Reading the interface between a nanobody and a Treponema DUF4160 protein

The target is a DUF4160 domain-containing protein from Treponema: MKLPKYYDFKVCGYYLYFTAKCIIEAFHVHASDSKLTEEGAAKFFVKENGGTEIQKKGVLSQKELKIIQKFIKENYKEMYKKWSALSDSGFFTGK

The starting binder is a nanobody: QVQLVESGGGLVQAGGSLRLSCAASGRTSSIGLVGWFRQAPGKEREIVGAINWRRGGTYYADSVRGRVTISRDYAQNTVYLQMNSLKPEDTAVYYCAAIGLISRGSSEGRKYSEYWGQGTQVTVSS

Predicted starting complex, target first:
């Protein structure tokens, strides 16, 4: 189940969103194309300082992954507000 | 297991309002999230909005900005989707879905299940 996109716009060609796993997982961001397929999506866990840990690269290149990580680092507080409306889970702590 | 039944769909004129209901039964105490989704003919199913069952936090898709409200009646185990200022592009089958926790405790593999209703048709005429 795909939940809301963080934004209506794409970052380097991908929408950023989170899934129903928000009820059991730390703050995360999926990146996927306009089809929003889970198989090809990248997944990032977001730390309290805005740094990210890549859980899955999906079909994204290293350049694309770095662009998205920078975007998250610059915007994670706003994204967390959207996340926290639906999830009680907090920032990723390294596990 | 959770069963979901939508109701309240129908034909409405553009500019009108409609309230959809999603009645939940079964193991409703396990519900963490409830979402409303819609699917227009030939399009992908899309989120309309969702509610955190325990905290009451809500989120709405930008496509319905300011026109919908999701609420819960705890006594009736029912979630509502109030839609106002309806437009022809809101025409779709509307589904509710629930996310429920299956297990807790020390299990490393915390799990959840998705439960879906059968859908209710909303048709907005110009």
């Amino acid at each position: 189940m795909k939940l809301p996109k963080y934004y209506d716009f794409k970052v380097c060609g991908y929408y950023l969103y989170f899934t129903a796993k928000c009820i059991i997982e730390a703050f995360h961001v999926h990146a996927s194309d306009s089809k929003l397929t889970e198989e090809g999506a990248a997944k990032f866990f977001v730390k309290e300082n805005g740094g990210t840990e890549i859980q899955k690269k999906g079909v994204l290149s290293q350049k694309e992954l770095k662009i998205i990580q920078k975007f998250i680092k610059e915007n994670y507080k706003e994204m967390y507000k959207k996340w926290s409306a639906l999830s009680d889970s907090g920032f990723f702590t390294g596990k | 297991q959770v069963q979901l039944v939508e109701s309240g769909g129908g034909l409405v004129q553009a500019g009108g309002s409609l309230r959809l209901s999603c009645a939940a039964s079964g193991r409703t105490s396990s519900i963490g999230l409830v979402g409303w989704f819609r699917q227009a003919p030939g399009k992908e199913r899309e989120i309309v909005g969702a509610i955190n069952w325990r905290r009451g936090g809500t989120y709405y898709a930008d496509s319905v900005r300011g026109r919908v409200t999701i609420s819960r009646d705890y006594a009736q185990n029912t979630v509502y989707l109030q839609m106002n200022s309806l437009k022809p592009e809101d025409t779709a089958v509307y589904y509710c879905a629930a996310i429920g926790l299956i297990s807790r405790g020390s299990s490393e593999g915390r799990k959840y299940s998705e439960y879906w209703g059968q859908g209710t048709q909303v048709t907005v005429s110009s």

Residues are numbered sequentially along each chain, without an antibody numbering scheme. Every structure here, and every verdict on whether binding rises, falls or holds, comes from computation rather than measurement.

The nanobody's CDR2 loop sits against target L86 and D88, while CDR3 covers a short target helix bearing A20, K21, I23 and I24. Binder L33, in CDR1, lies between these patches. Framework residues F37 and W116 meet target M1, and I47 meets target L3 and P4. Each design below makes substitutions in the binder and is compared with the best design so far.

Problem: In CDR2, N52 rests on target L86 and hydrogen-bonds to its backbone. R55 bonds to the backbone of target S84 and S87 and forms a salt bridge with D88. Do N52F and R55G favour or disfavour predicted binding?

Solution: They strongly disfavour it, leaving no reliable pose. Neither new residue can make side-chain hydrogen bonds, which probably unfastens this loop.

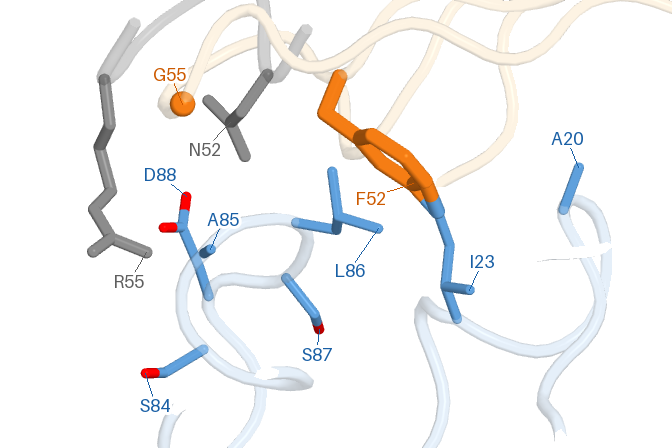
N52F and R55G near target S84, L86, S87 and D88, with old side chains gray, new ones orange and target residues blue. In every panel, a dashed line is a polar contact in that particular model; the text counts only contacts that most of the models share.

Problem: L33 touches target I23 and L86, and A50 in CDR2 also touches L86. Is any binding penalty expected from L33M with A50S?

Solution: Yes, a large one, and the binder cannot be placed with confidence. A more flexible chain and a polar hydroxyl may suit this greasy patch poorly.

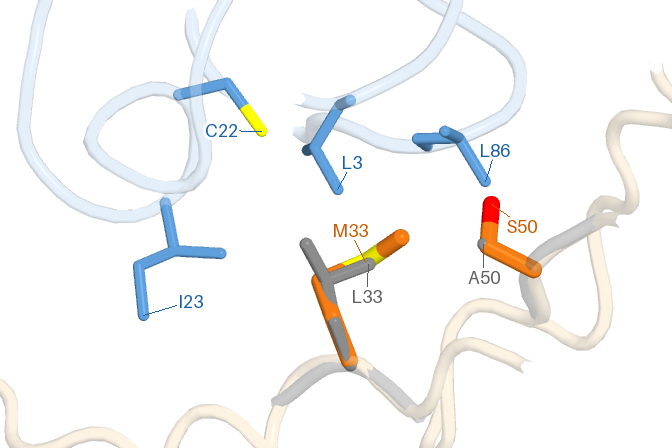
L33M and A50S overlaid on the earlier pose, near target I23 and L86.

Problem: G57 in CDR2 grazes target A85 and L86. E114 in CDR3 lies against target M1 and bonds to its backbone. How should the G57A, E114T design rank in predicted binding?

Solution: Far below the best so far, with no dependable pose. Alanine may crowd a spot suited to glycine, or threonine may serve M1 poorly.

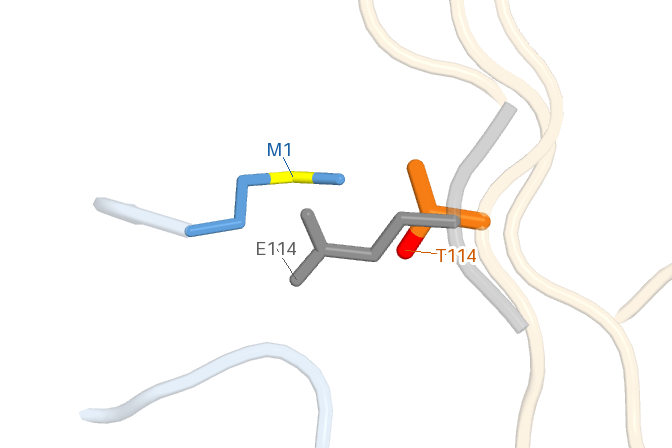
E114T beside target M1.

Problem: In CDR3, A97 just brushes target M1, while Y112 covers target A20, K21 and I24. Can you tell whether A97E with Y112E improves or worsens modelled binding?

Solution: It worsens it greatly, and the pose becomes uncertain. Both substitutions put charge beside largely nonpolar surface, where shedding water is likely costly.

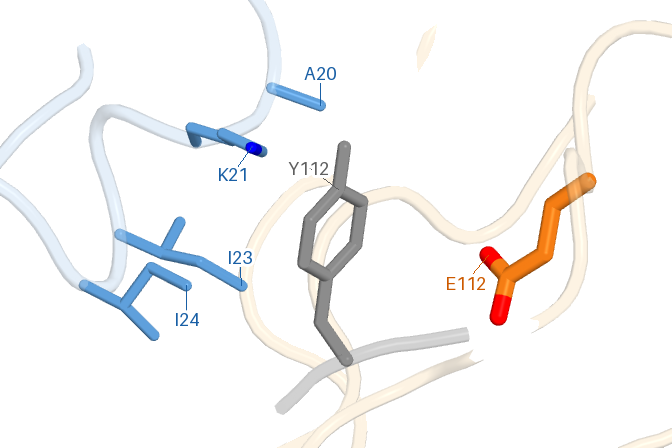
Y112E overlaid on the earlier pose, near target A20, K21, I23 and I24.

Problem: A50 sits against target L86, and R54 in CDR2 forms a salt bridge with target D88. Would A50R with R54L make a stronger or weaker candidate?

Solution: Much weaker, by prediction, with no convincing pose. A long, charged arginine may not fit beside L86, although the simultaneous removal of the salt bridge clouds the cause.

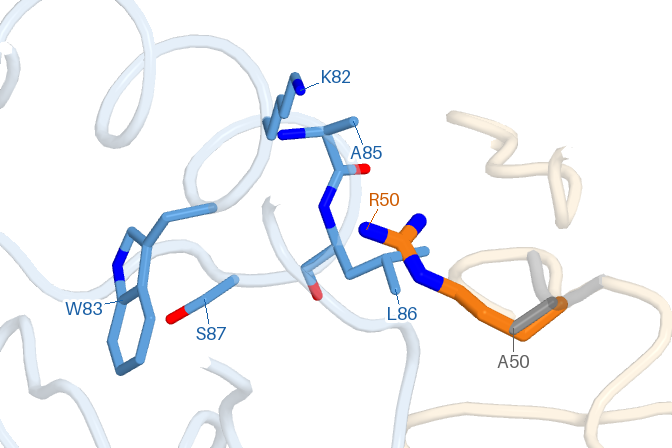
A50R overlaid on the earlier pose, near target K82, A85 and L86.

Problem: A50 meets target L86, and I99 in CDR3 meets target M1, A20 and I23. Does trimming both, with A50G and I99V, strengthen predicted binding?

Solution: No, it stays about the same, so neither is kept. V99 retains isoleucine's partners, while G50 hardly reaches L86. Binder L33 loses target L86, and binder Y112 loses target A20. Smaller side chains seem tolerable here.

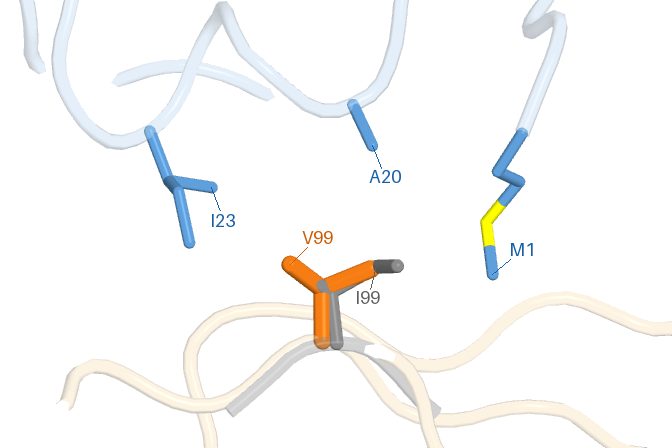
I99V among target M1, A20 and I23.

Problem: R104 in CDR3 has no lasting target contact, while E114 touches and hydrogen-bonds to target M1. Do R104Y and E114I favour or disfavour modelled binding?

Solution: They do neither, and the starting design stays. Y104 remains free, and I114 touches M1 without the bond, suggesting that bond is dispensable. Binder Y59 loses target K82, and binder R110 loses its bond to target I24.

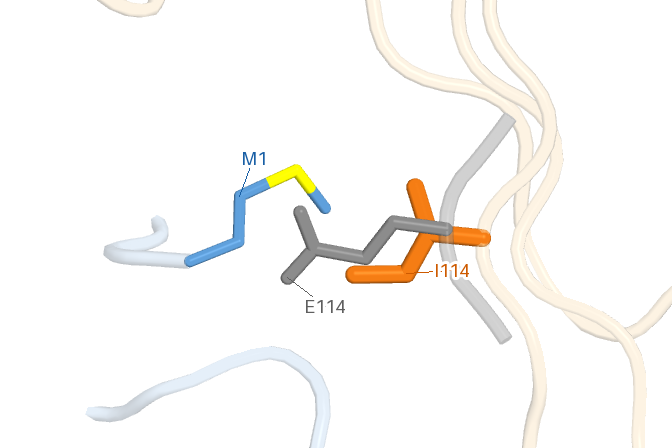
E114I beside target M1.

Problem: N52 bonds to the backbone of target L86, and I99 touches target M1, A20 and I23. Any predicted penalty from N52Q with I99V?

Solution: Yes, a heavy one, with no trustworthy pose. Since valine was tolerated earlier, suspicion falls on glutamine, whose extra carbon may carry its amide past the backbone partner.

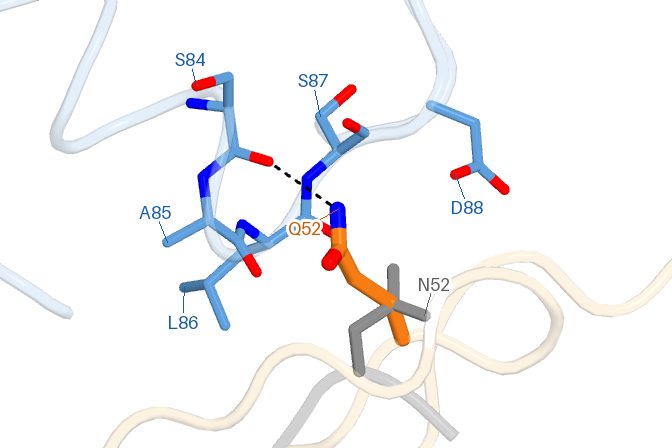
N52Q near target A85, L86 and S87.

Problem: N52 holds target L86, and Y112 lies over target A20, K21 and I24. Where should the N52E, Y112E design rank in expected binding?

Solution: Far below the best so far, without a settled pose. Glutamate cannot donate a side-chain hydrogen bond as asparagine does, and may be repelled by target D88. Charge at 112 could also contribute.

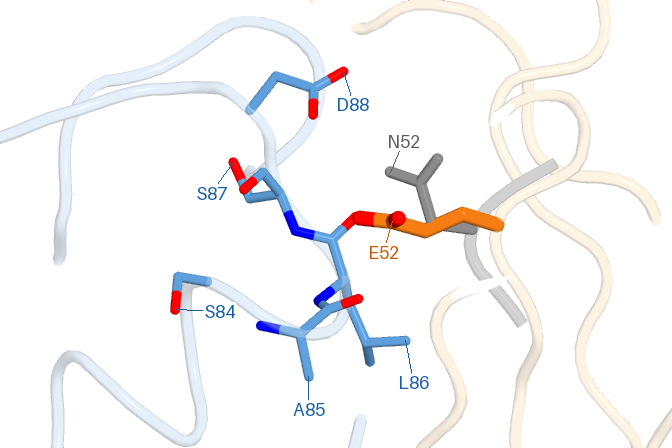
N52E overlaid on the earlier pose, near target L86, S87 and D88.

Problem: R54 pairs with target D88, and Y112 contacts target A20, K21 and I24. Does R54Y with Y112I improve or worsen predicted binding?

Solution: It improves it, and both substitutions carry forward. Y54 makes no stable contact, so that salt bridge appears expendable. I112 keeps tyrosine's partners and adds target I23. A branched hydrocarbon plausibly fits this helix well, though neither substitution is tested alone.

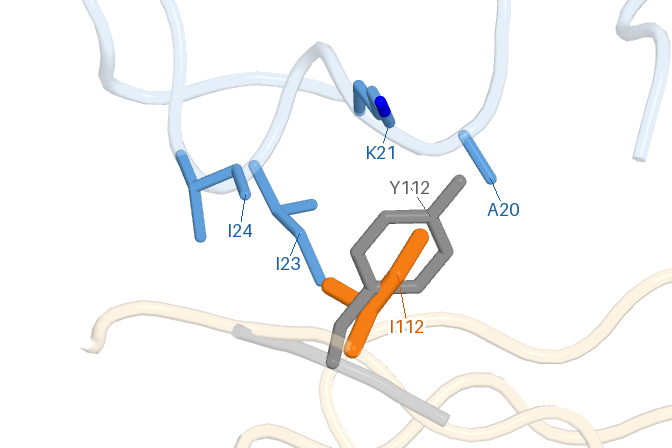
Y112I against target A20, K21, I23 and I24.

Problem: I99 contacts target M1, A20 and I23, while S113 in CDR3 has no regular partner. Would I99V with S113H be a stronger or weaker candidate?

Solution: Stronger, the prediction suggests, and both are kept. V99 holds M1 and A20 but releases I23, and H113 finds no steady partner. These contacts do not explain the gain.

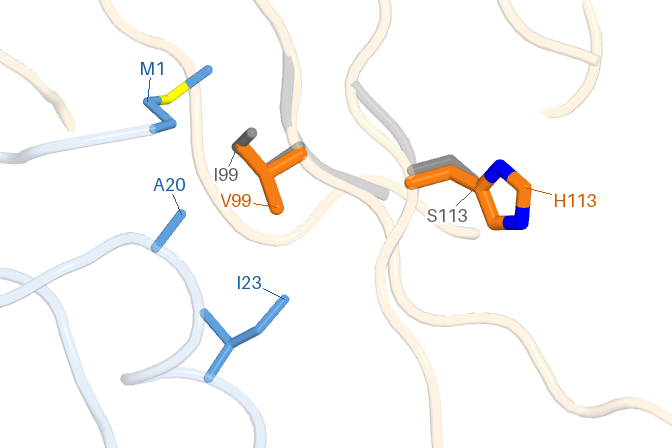
I99V and S113H, with target M1, A20 and I23.

Problem: R55 now bonds to the backbone of target S84 and pairs with D88, while E114 holds target M1. Do R55N and E114D strengthen modelled binding?

Solution: No, it becomes much weaker. D114 preserves the M1 contacts. N55 hydrogen-bonds to D88 but gives up the salt bridge and S84, and binder Y59 loses target F18. Arginine's reach and charge are probably missed.

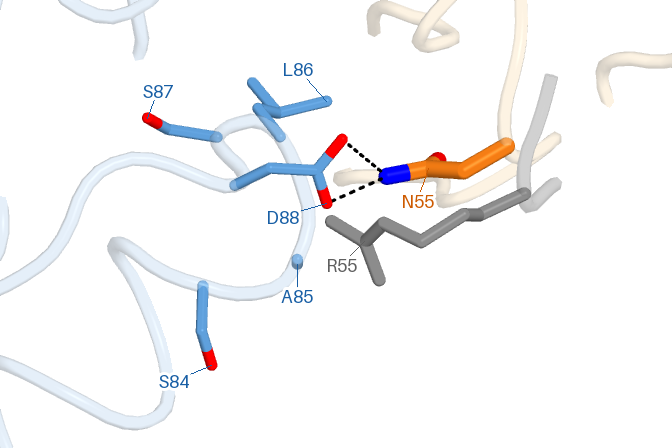
R55N near target S84, S87 and D88.

Problem: Y59 in CDR2 touches target P4, F18, K82 and L86 and bonds to the K5 backbone. L101 in CDR3 now touches target I24. Do Y59N and L101Y favour or disfavour predicted binding?

Solution: They strongly disfavour it. N59 keeps only P4 and L86. Y101 bonds to the target A20 backbone and covers I23 and I24, but binder I112 loses those isoleucines and binder L33 loses A20. The ring may displace its neighbours, and asparagine may be too polar for its site.

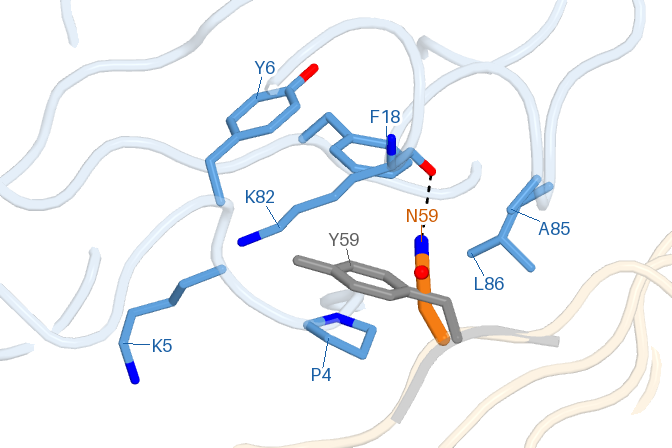
Y59N near target P4, K5, F18, K82 and L86.

Problem: L33 now spans target A20, I23 and L86. R110 in CDR3 touches target I24 and bonds to the I23 backbone. Any expected penalty from L33I with R110G?

Solution: Yes, a clear one. I33 reaches only I23, and G110 scarcely meets I24. Leucine's shape seems better at bridging the patches, though losing arginine's contacts may matter too.

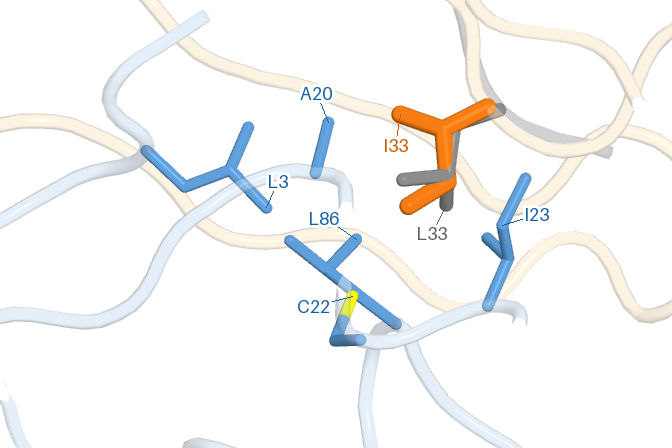
L33I near target A20, I23 and L86.

Problem: L33 touches target A20, I23 and L86, and N52 bonds to the L86 backbone. How should the L33W, N52A design rank in predicted binding?

Solution: Far below the best so far, with no credible pose. Tryptophan may overfill the space, and alanine cannot supply asparagine's bond.

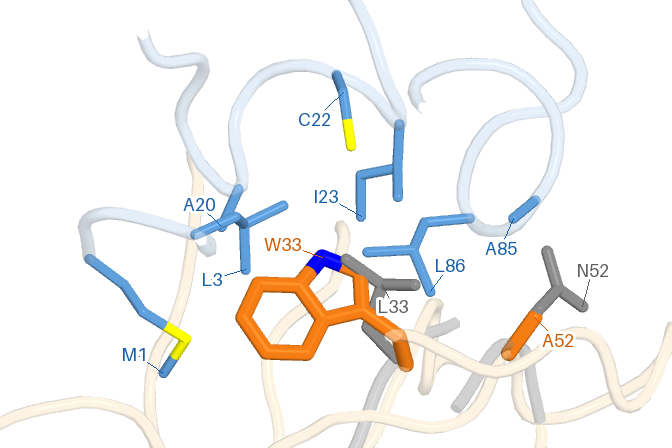
L33W and N52A overlaid on the earlier pose, near target A20, I23 and L86.

Problem: V99 lies against target M1 and A20, and L101 against target I24. Can you tell whether V99N with L101F improves or worsens computed binding?

Solution: It worsens it sharply, and the placement is unreliable. Asparagine brings polarity into a nonpolar contact, while a ring at 101 may again cause crowding.

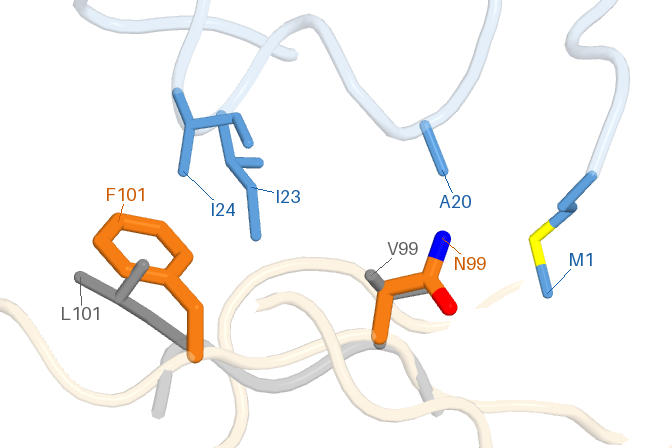
V99N and L101F overlaid on the earlier pose, near target M1, A20 and I24.

Problem: Y59 contacts target P4, F18, K82 and L86 and bonds to K5, whereas G100 in CDR3 has no consistent contact. Would Y59V with G100M be a stronger or weaker candidate?

Solution: Stronger, as modelled, and both carry forward. V59 keeps P4, K82 and L86 but drops F18 and the K5 bond. M100 has no steady partner, and binder I47 loses target L3. A compact nonpolar residue seems sufficient at 59, but the contacts leave the gain unexplained.

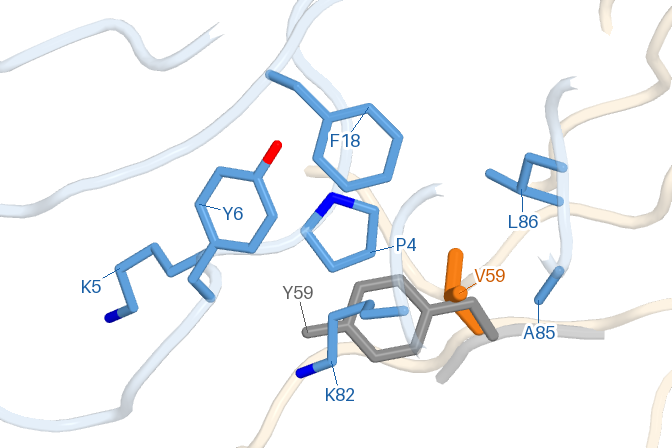
Y59V near target P4, K5, F18, K82 and L86.

Problem: L33 meets target A20, I23 and L86, while I51 in CDR2 only skims L86. Do L33R and I51T strengthen predicted binding?

Solution: No, it gets far weaker, and no firm pose emerges. Burying arginine among nonpolar residues is a likely cost, and threonine might also unsettle CDR2.

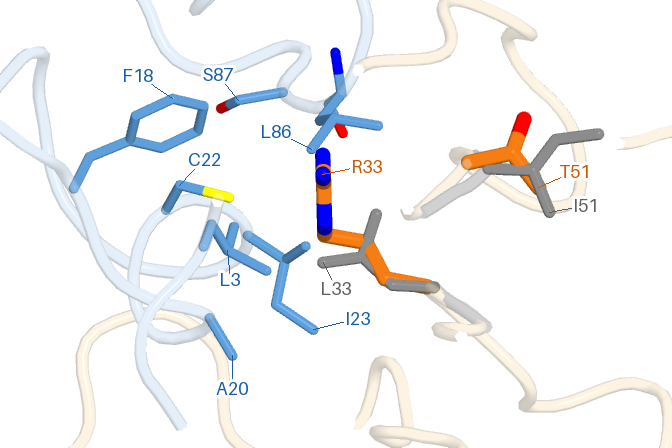
L33R and I51T overlaid on the earlier pose, near target A20, I23 and L86.

Problem: A50 rests on target L86, which I51 touches only lightly. Do A50Y and I51F favour or disfavour expected binding?

Solution: They strongly disfavour it. Y50 reaches target L3, P4 and L86, but F51 has no lasting contact and binder N52 no longer rests on L86. The added bulk may distort the loop's fit despite the new contacts.

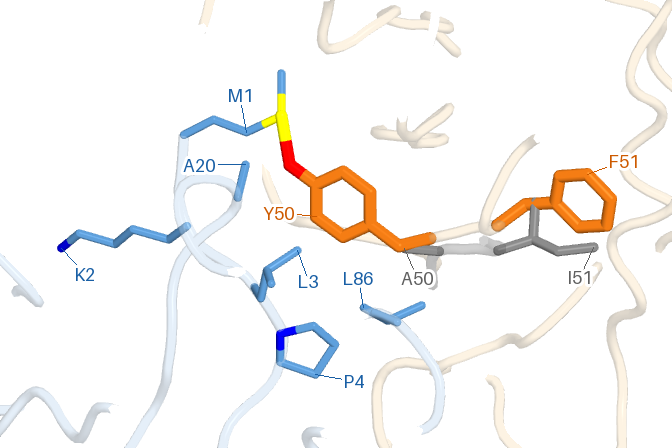
A50Y and I51F near target L3, P4 and L86.

The best design overall carries R54Y, Y59V, I99V, G100M, Y112I and S113H. Its interface is confidently modelled, and its predicted binding ranks far above the starting design's: QVQLVESGGGLVQAGGSLRLSCAASGRTSSIGLVGWFRQAPGKEREIVGAINWYRGGTVYADSVRGRVTISRDYAQNTVYLQMNSLKPEDTAVYYCAAVMLISRGSSEGRKIHEYWGQGTQVTVSS

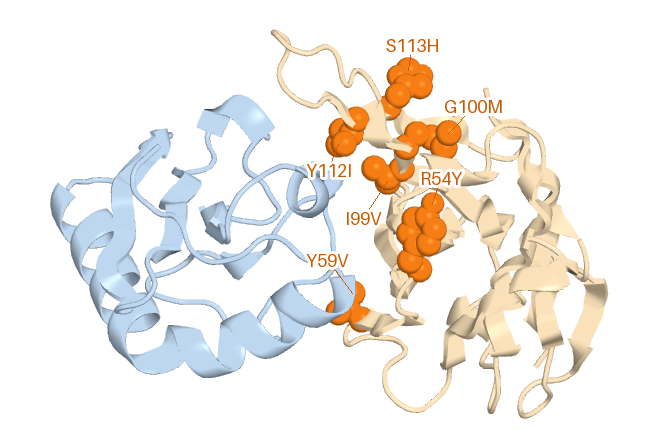
The final complex, with the target pale blue, the binder pale orange and side chains that differ from the start as orange spheres.

What does this target want? Because substitutions came in pairs, each preference is an inference. The predictions favour a nonpolar core, with binder L33 bridging target A20, I23 and L86, small A50 beside L86, and compact V59 against target P4, K82 and L86. In CDR3, they favour V99 on target M1 and A20, and I112 along the target helix, with R110 beside I24. Binder F37, E114 and W116 surround target M1, although isoleucine also appears acceptable at 114.

At the polar edge, the predictions favour keeping binder N52 for the target L86 backbone, and R55 for the S84 and S87 backbone and the charge of D88. The salt bridge from binder position 54 appears optional. They discourage replacing binder L33, N52 or R55, enlarging position 50, placing rings at 101, and introducing polar or charged side chains at 59, 99 or 112.